# Side-chain requirements of a minibinder for a 4-vinyl reductase

The chosen site on the 4-vinyl reductase from Clostridia bacterium posed a problem of mixed chemistry. Its helices presented valine, leucine, isoleucine and methionine side chains among acidic ones, so a binder had to cover nonpolar surface without burying unpaired charge.

Target sequence: MGGRSVTAVVGREIGKSLGCMTVEDFLKVLLDLKIGMPEVVEKSERKIVIQLHDCMVCDGMDDVGEMVCDLEGAIIEGALASILNRPVSVKETQCNCNGDGVCEFTATIR

Starting binder sequence: GKELKIMKEIQKLFLSMIEDFKNADKDEIEEIADKYLEKFEKLAESNEIDEKYAKFVKLTFKKTLKIFEYLFKKKQ

Backbone model:
Amino acid sequence: MGGRSVTAVVGREIGKSLGCMTVEDFLKVLLDLKIGMPEVVEKSERKIVIQLHDCMVCDGMDDVGEMVCDLEGAIIEGALASILNRPVSVKETQCNCNGDGVCEFTATIR
Amino acid sequence: GKELKIMKEIQKLFLSMIEDFKNADKDEIEEIADKYLEKFEKLAESNEIDEKYAKFVKLTFKKTLKIFEYLFKKKQ
Repeated sequence: MGGRSVTAVVGREIGKSLGCMTVEDFLKVLLDLKIGMPEVVEKSERKIVIQLHDCMVCDGMDDVGEMVCDLEGAIIEGALASILNRPVSVKETQCNCNGDGVCEFTATIR
Repeated sequence: GKELKIMKEIQKLFLSMIEDFKNADKDEIEEIADKYLEKFEKLAESNEIDEKYAKFVKLTFKKTLKIFEYLFKKKQ
């Protein structure tokens, strides 16, 4: 419970610190960090959906996997908010993060 | 309570570490990482942090370090 608020604050600050200017730049960072094969599968004024194929976000971390996925979601949230200069809320809407599945993160833009 | 207070201290350390990385030269990254790893270890030992949270802190530290190492290499 307490870890989720720390995750959100720290993750958003990490995401902002990436200094990405475009969503494309951010996807390259995800690829370069080897956490999966990123793809934008939906993009509109209010919504961006990013999938990480072959997702490695929480590989081997079963008992802390939810926290690690929450951290990744917060990083995406901070990066997109910085890119768009708008409030963004990110939820993980699909989680299969042991290297042979898909993680999906849905960003709502306010 | 006591656990919430400890997690807020952990948050403070992470934000301080991020700020130090942002202001550092590439040659300082290892020194900064060693400083904060020691601070995290002392905090965990002193406060009997649940093993799950200690593991999460360690993973978050490693991810933060990897990201900033990547960012410094990108500047090259």

The 76-residue minibinder met this site through its first and third helices. All structures and effects described here were computed, and none was measured. Each variant was compared with the parent sequence, meaning the best design available at that point.

## 1. Positions 11 and 55

Swapped into the parent sequence, Q to K at position 11 and K to R at position 55 impaired predicted binding. Binder K11 still lay against target V6 and V9, but R55 lacked the lysine's salt bridge to target D63. Either a charge beside the valines or the lost ion pair could have been responsible.

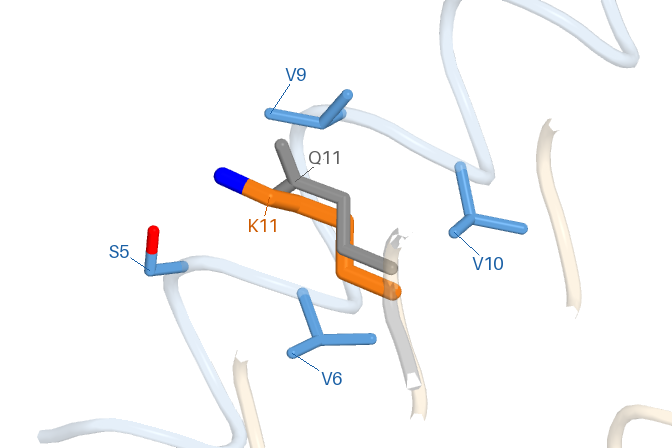
Q to K at binder position 11 near target V6 and V9, with the old side chain gray, the new one orange and target residues blue. Only one of the repeated predictions is pictured each time, with dashes for its possible hydrogen bonds; a bond that most other predictions lack is treated as absent in the text.

## 2. Positions 10 and 22

With I to A at position 10 and K to R at position 22, predicted affinity was essentially unaltered. Neither residue at binder position 10 made steady contact. R22 kept the salt bridge to target E13 and added hydrogen bonds to its backbone and to target S17, without evident net benefit.

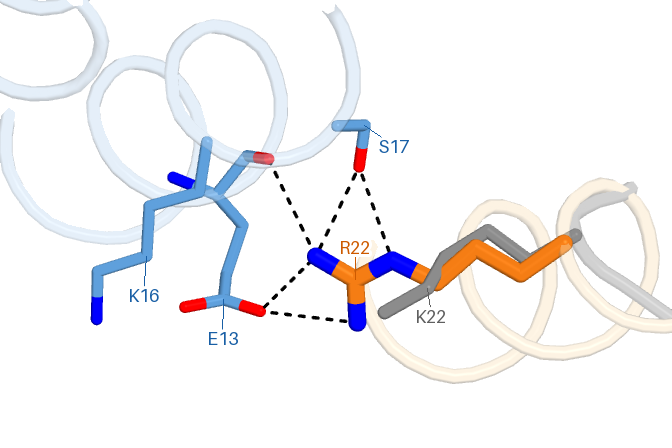
K to R at binder position 22, with target E13, K16 and S17.

## 3. Positions 63 and 64

Modelling K to E at position 63 and T to H at position 64 suggested far poorer binding. No reliable bound arrangement emerged. Binder K63 had paired with target E72, which glutamate would probably repel, while histidine may have been too bulky where T64 had met target I14.

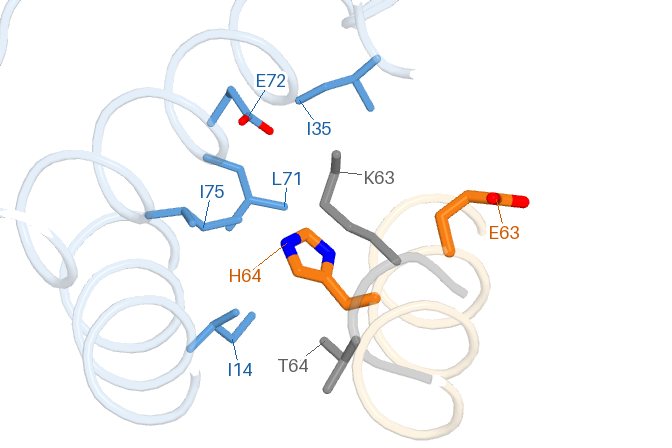
K to E at binder position 63 and T to H at position 64, overlaid on the parent's pose near target I14, L71 and E72.

## 4. Positions 7 and 56

When M to G at position 7 and F to M at position 56 were introduced, predicted binding weakened. Binder G7 only grazed target V6, and M56 retained target M67 but exchanged T7 for G3. Reduced nonpolar bulk, or glycine's tendency to destabilize helices, may have contributed.

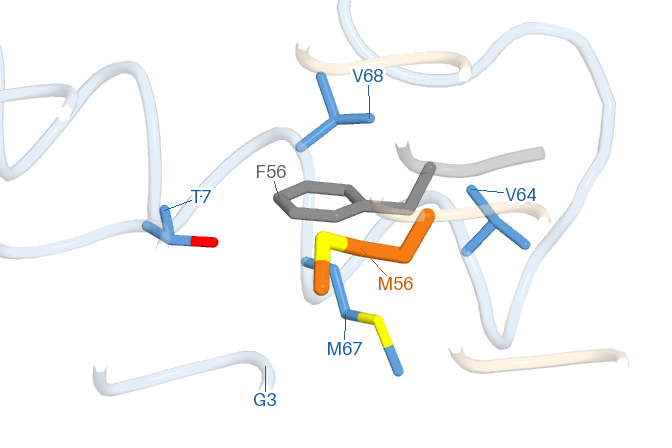
F to M at binder position 56, with target G3, T7 and M67.

## 5. Positions 11 and 56

The variant carrying Q to K at position 11 and F to K at position 56 was predicted to be a worse binder. Although binder K11 gained a hydrogen bond to the backbone of target R4, K56 placed a charged residue against target V64 and M67, surface likely better suited to a ring.

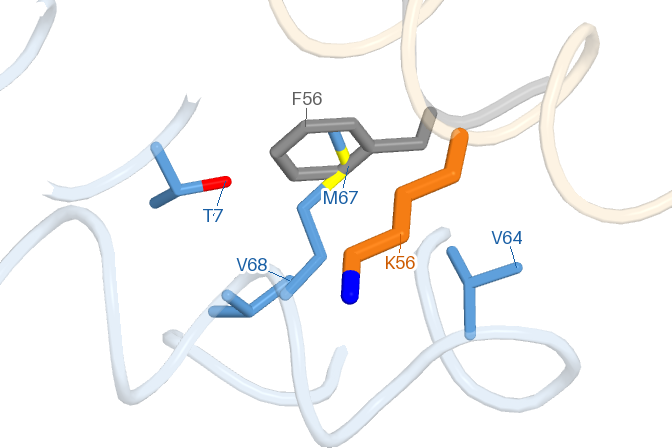
F to K at binder position 56, with target V64, M67 and V68.

## 6. Positions 63 and 68

Substituting K to H at position 63 and F to Y at position 68 impaired modelled binding. Binder H63 touched target V57, giving up the lysine's contact with L71 and salt bridge to E72. A new hydrogen bond from Y68 to target S17 apparently did not compensate.

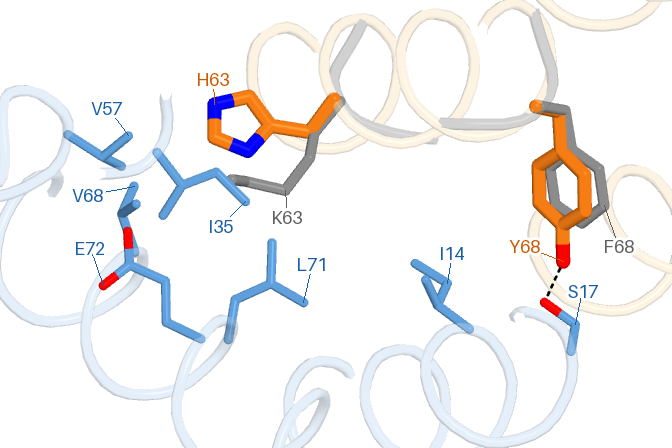
K to H at binder position 63 and F to Y at position 68, with target S17, V57, L71 and E72.

## 7. Positions 7 and 55

Predicted affinity was compromised by M to V at position 7 and K to V at position 55. Both binder valines maintained nonpolar contacts, with target V6 and V64 respectively. However, V55 could not pair with target D63, and valine's modest helix propensity may have added a cost.

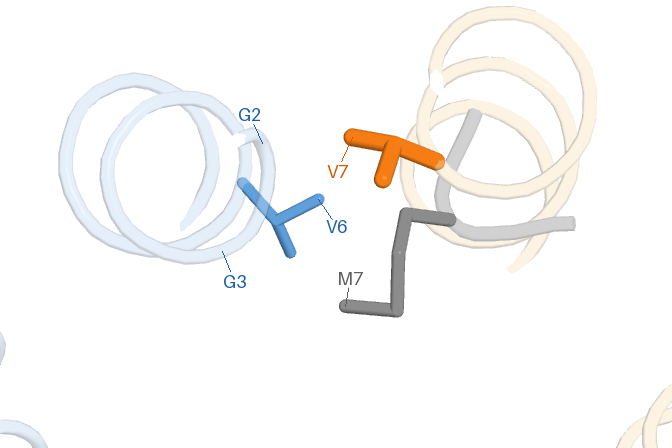
M to V at binder position 7, with target G2, G3 and V6.

## 8. Positions 7 and 66

Evaluation of M to E at position 7 and K to Y at position 66 suggested better binding. Binder E7 hydrogen-bonded to the backbone of target G3, and Y66 preserved the backbone hydrogen bond to target L33 while also resting against that leucine. Nearby, binder I10 and F14 reached target V6, and Q11 bonded to target S5. The credit could not be divided, and both mutations entered the parent sequence.

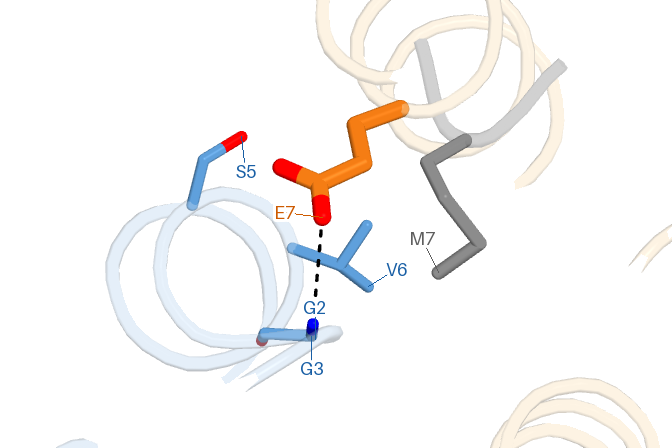
M to E at binder position 7, with target G3, S5 and V6.

## 9. Positions 67 and 70

When I to L at position 67 and Y to F at position 70 were introduced, predicted binding weakened greatly. Binder L67 kept target I14 but lost L33. F70 covered the same residues as tyrosine but had no hydroxyl for target D32, suggesting that shape, hydrogen bonding or both mattered here.

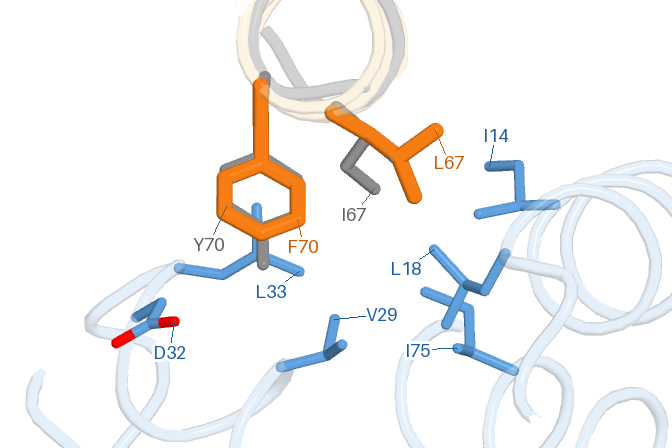
I to L at binder position 67 and Y to F at position 70, with target I14, D32 and L33.

## 10. Positions 56 and 59

F to Y at position 56 with L to I at position 59 was probably neutral for predicted binding. Binder Y56 stayed on target M67, traded V68 for V64 and hydrogen-bonded to T7, while I59 still met target M61. The conserved ring and aliphatic character plausibly explained this tolerance.

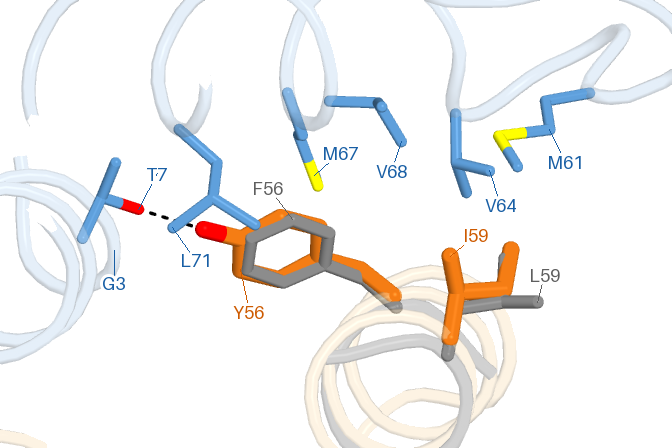
F to Y at binder position 56 and L to I at position 59, with target T7, M61 and M67.

## 11. Positions 59 and 67

Placed in the parent sequence, L to Q at position 59 and I to V at position 67 did not appreciably alter predicted binding. Binder Q59 lost steady contact with target M61, implying that this contact was dispensable. V67, beta-branched like isoleucine, retained both target I14 and L33, as leucine had not.

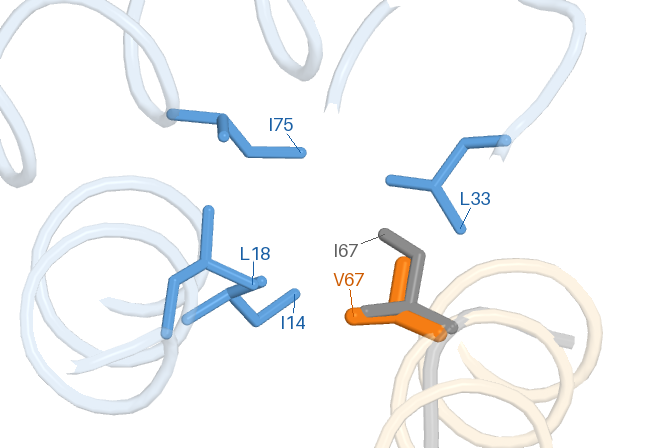
I to V at binder position 67, with target I14 and L33.

## 12. Positions 7 and 71

Expected affinity fell with E to N at position 7 and L to T at position 71. Binder N7 lost the hydrogen bond to target G3, and neighbouring I10 and Q11 left target V6. The shorter T71 scarcely reached target L18, so both ends of the interface appeared to loosen.

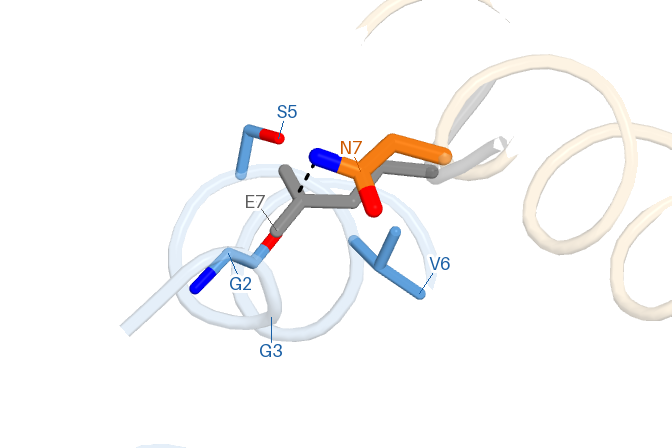
E to N at binder position 7, with target G2, G3 and V6.

## 13. Positions 68 and 70

Calculations for F to L at position 68 and Y to K at position 70 suggested much poorer binding. Binder L68 no longer reached target S17. K70 touched only target L33, abandoning V29 and D32 despite its complementary charge. Lysine thus seemed a poor substitute for a hydroxyl-bearing ring.

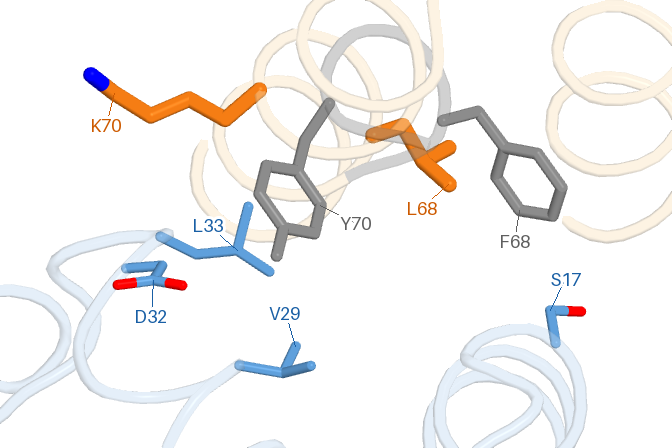
F to L at binder position 68 and Y to K at position 70, with target S17, V29, D32 and L33.

## 14. Positions 10 and 66

On introducing I to Q at position 10 and Y to F at position 66, predicted binding weakened sharply. Binder Q10 lost target V6, and Q11 lost its bond to target S5. F66 remained against target L33 without the backbone hydrogen bond, which both lysine and tyrosine had supplied and which may therefore have been important.

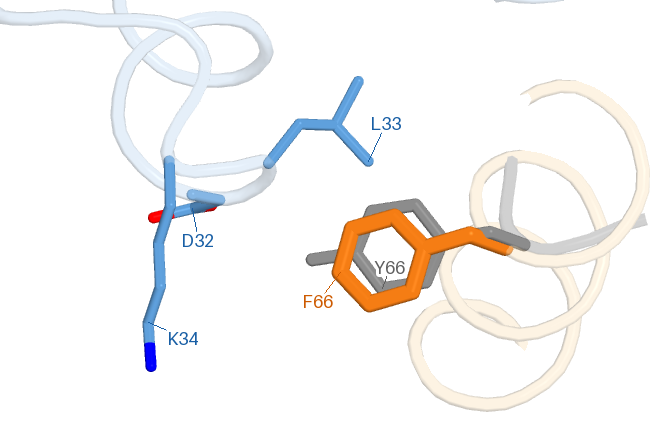
Y to F at binder position 66, with target D32, L33 and K34.

## 15. Positions 63 and 71

K to N at position 63 with L to N at position 71 gave what was predicted to be a far worse binder. Binder N63 hardly reached target L71, and binder N71 only brushed target S17 and L18. Short polar amides presumably could not cover the leucines as the longer chains had.

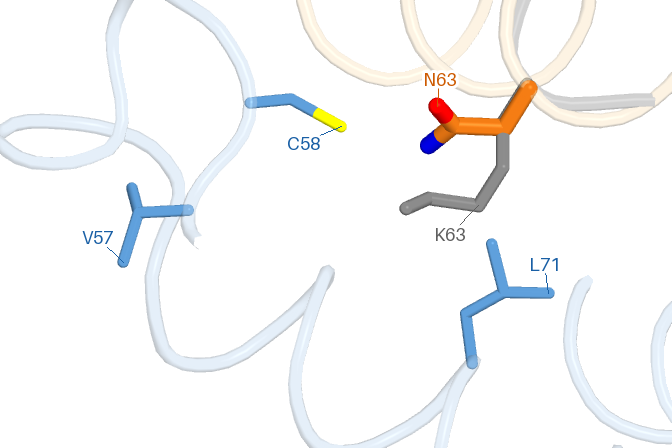
K to N at binder position 63, with target V57, C58 and L71.

## 16. Positions 11 and 55

Swapped into the parent sequence, Q to I at position 11 and K to R at position 55 boosted predicted binding. Binder I11 gave up the hydrogen bond to target S5 but offered V6 and V9 a wholly nonpolar partner. Unlike in variant 1, R55 maintained the salt bridge to target D63, and binder F56 also reached target L71. The contrast hinted at a preference for isoleucine over lysine at position 11, although the parents differed. Both mutations were carried forward.

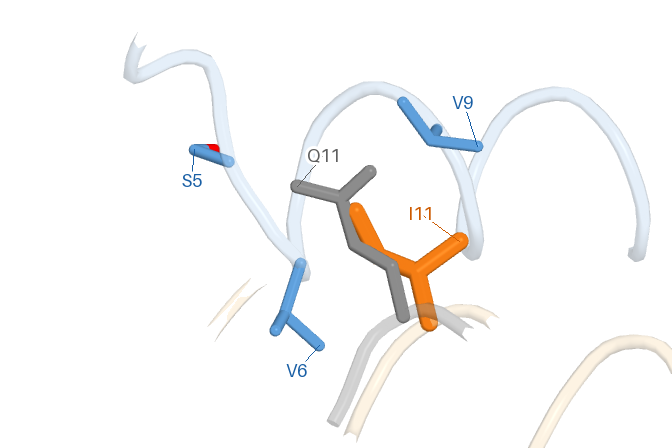
Q to I at binder position 11, with target S5, V6 and V9.

## 17. Positions 10 and 59

Modelled affinity was compromised by I to A at position 10 and L to E at position 59. Alanine had been tolerated in variant 2, but binder I10 now lay against target V6, and shortening it nearly removed that contact. E59 still touched target M61, though its charge may have suited this acidic neighbourhood poorly.

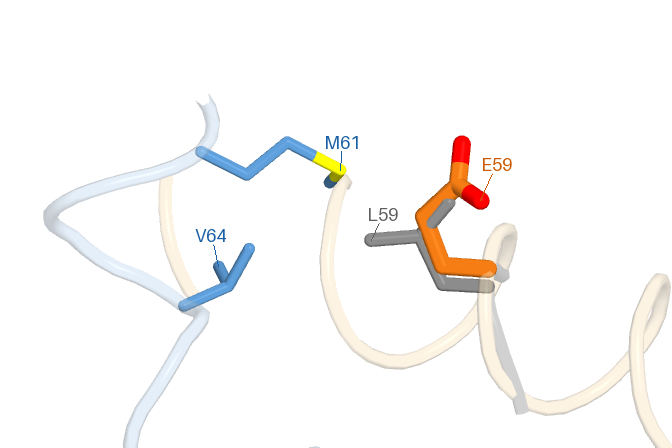
L to E at binder position 59, with target M61 and V64.

## The final design and the preferences of the site

Variant 16 was the best overall, combining E7, I11, R55 and Y66. It had a confidently modelled interface and was predicted to bind far better than the starting design.

Final binder sequence: GKELKIEKEIIKLFLSMIEDFKNADKDEIEEIADKYLEKFEKLAESNEIDEKYARFVKLTFKKTLYIFEYLFKKKQ

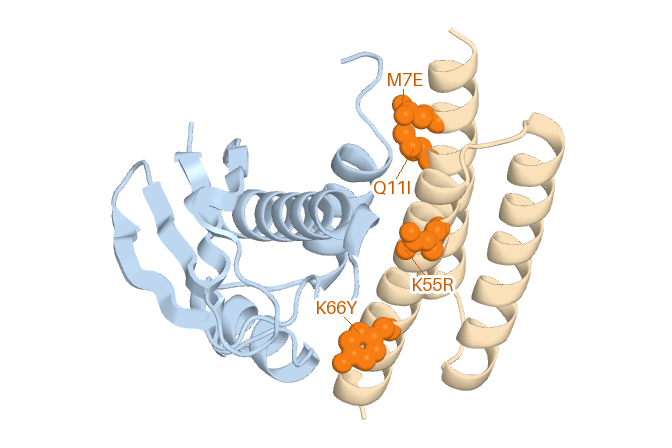
The final complex, with the target pale blue, the binder pale orange and side chains differing from the start as orange spheres.

Because mutations came in pairs, preferences at single positions remained inferences. On the first helix, the predictions favored nonpolar binder residues at 10, 11 and 14 over target V6, V9 and V10, with a basic residue at 22 facing target E13. On the third, they favored basic residues at 55 and 63 for target D63 and E72, an aromatic ring at 56 on target M67, a beta-branched residue at 67 between target I14 and L33, phenylalanine at 68 beside target S17, and leucine at 71 on target L18. Tyrosines at binder positions 66 and 70 combined packing with hydrogen bonds to the target's L33 backbone and D32.

Binder position 59 tolerated isoleucine or glutamine. The predictions argued against lysine at 11 or 56, glutamate at 59, replacing K63, short polar residues at 71, and removing either tyrosine hydroxyl.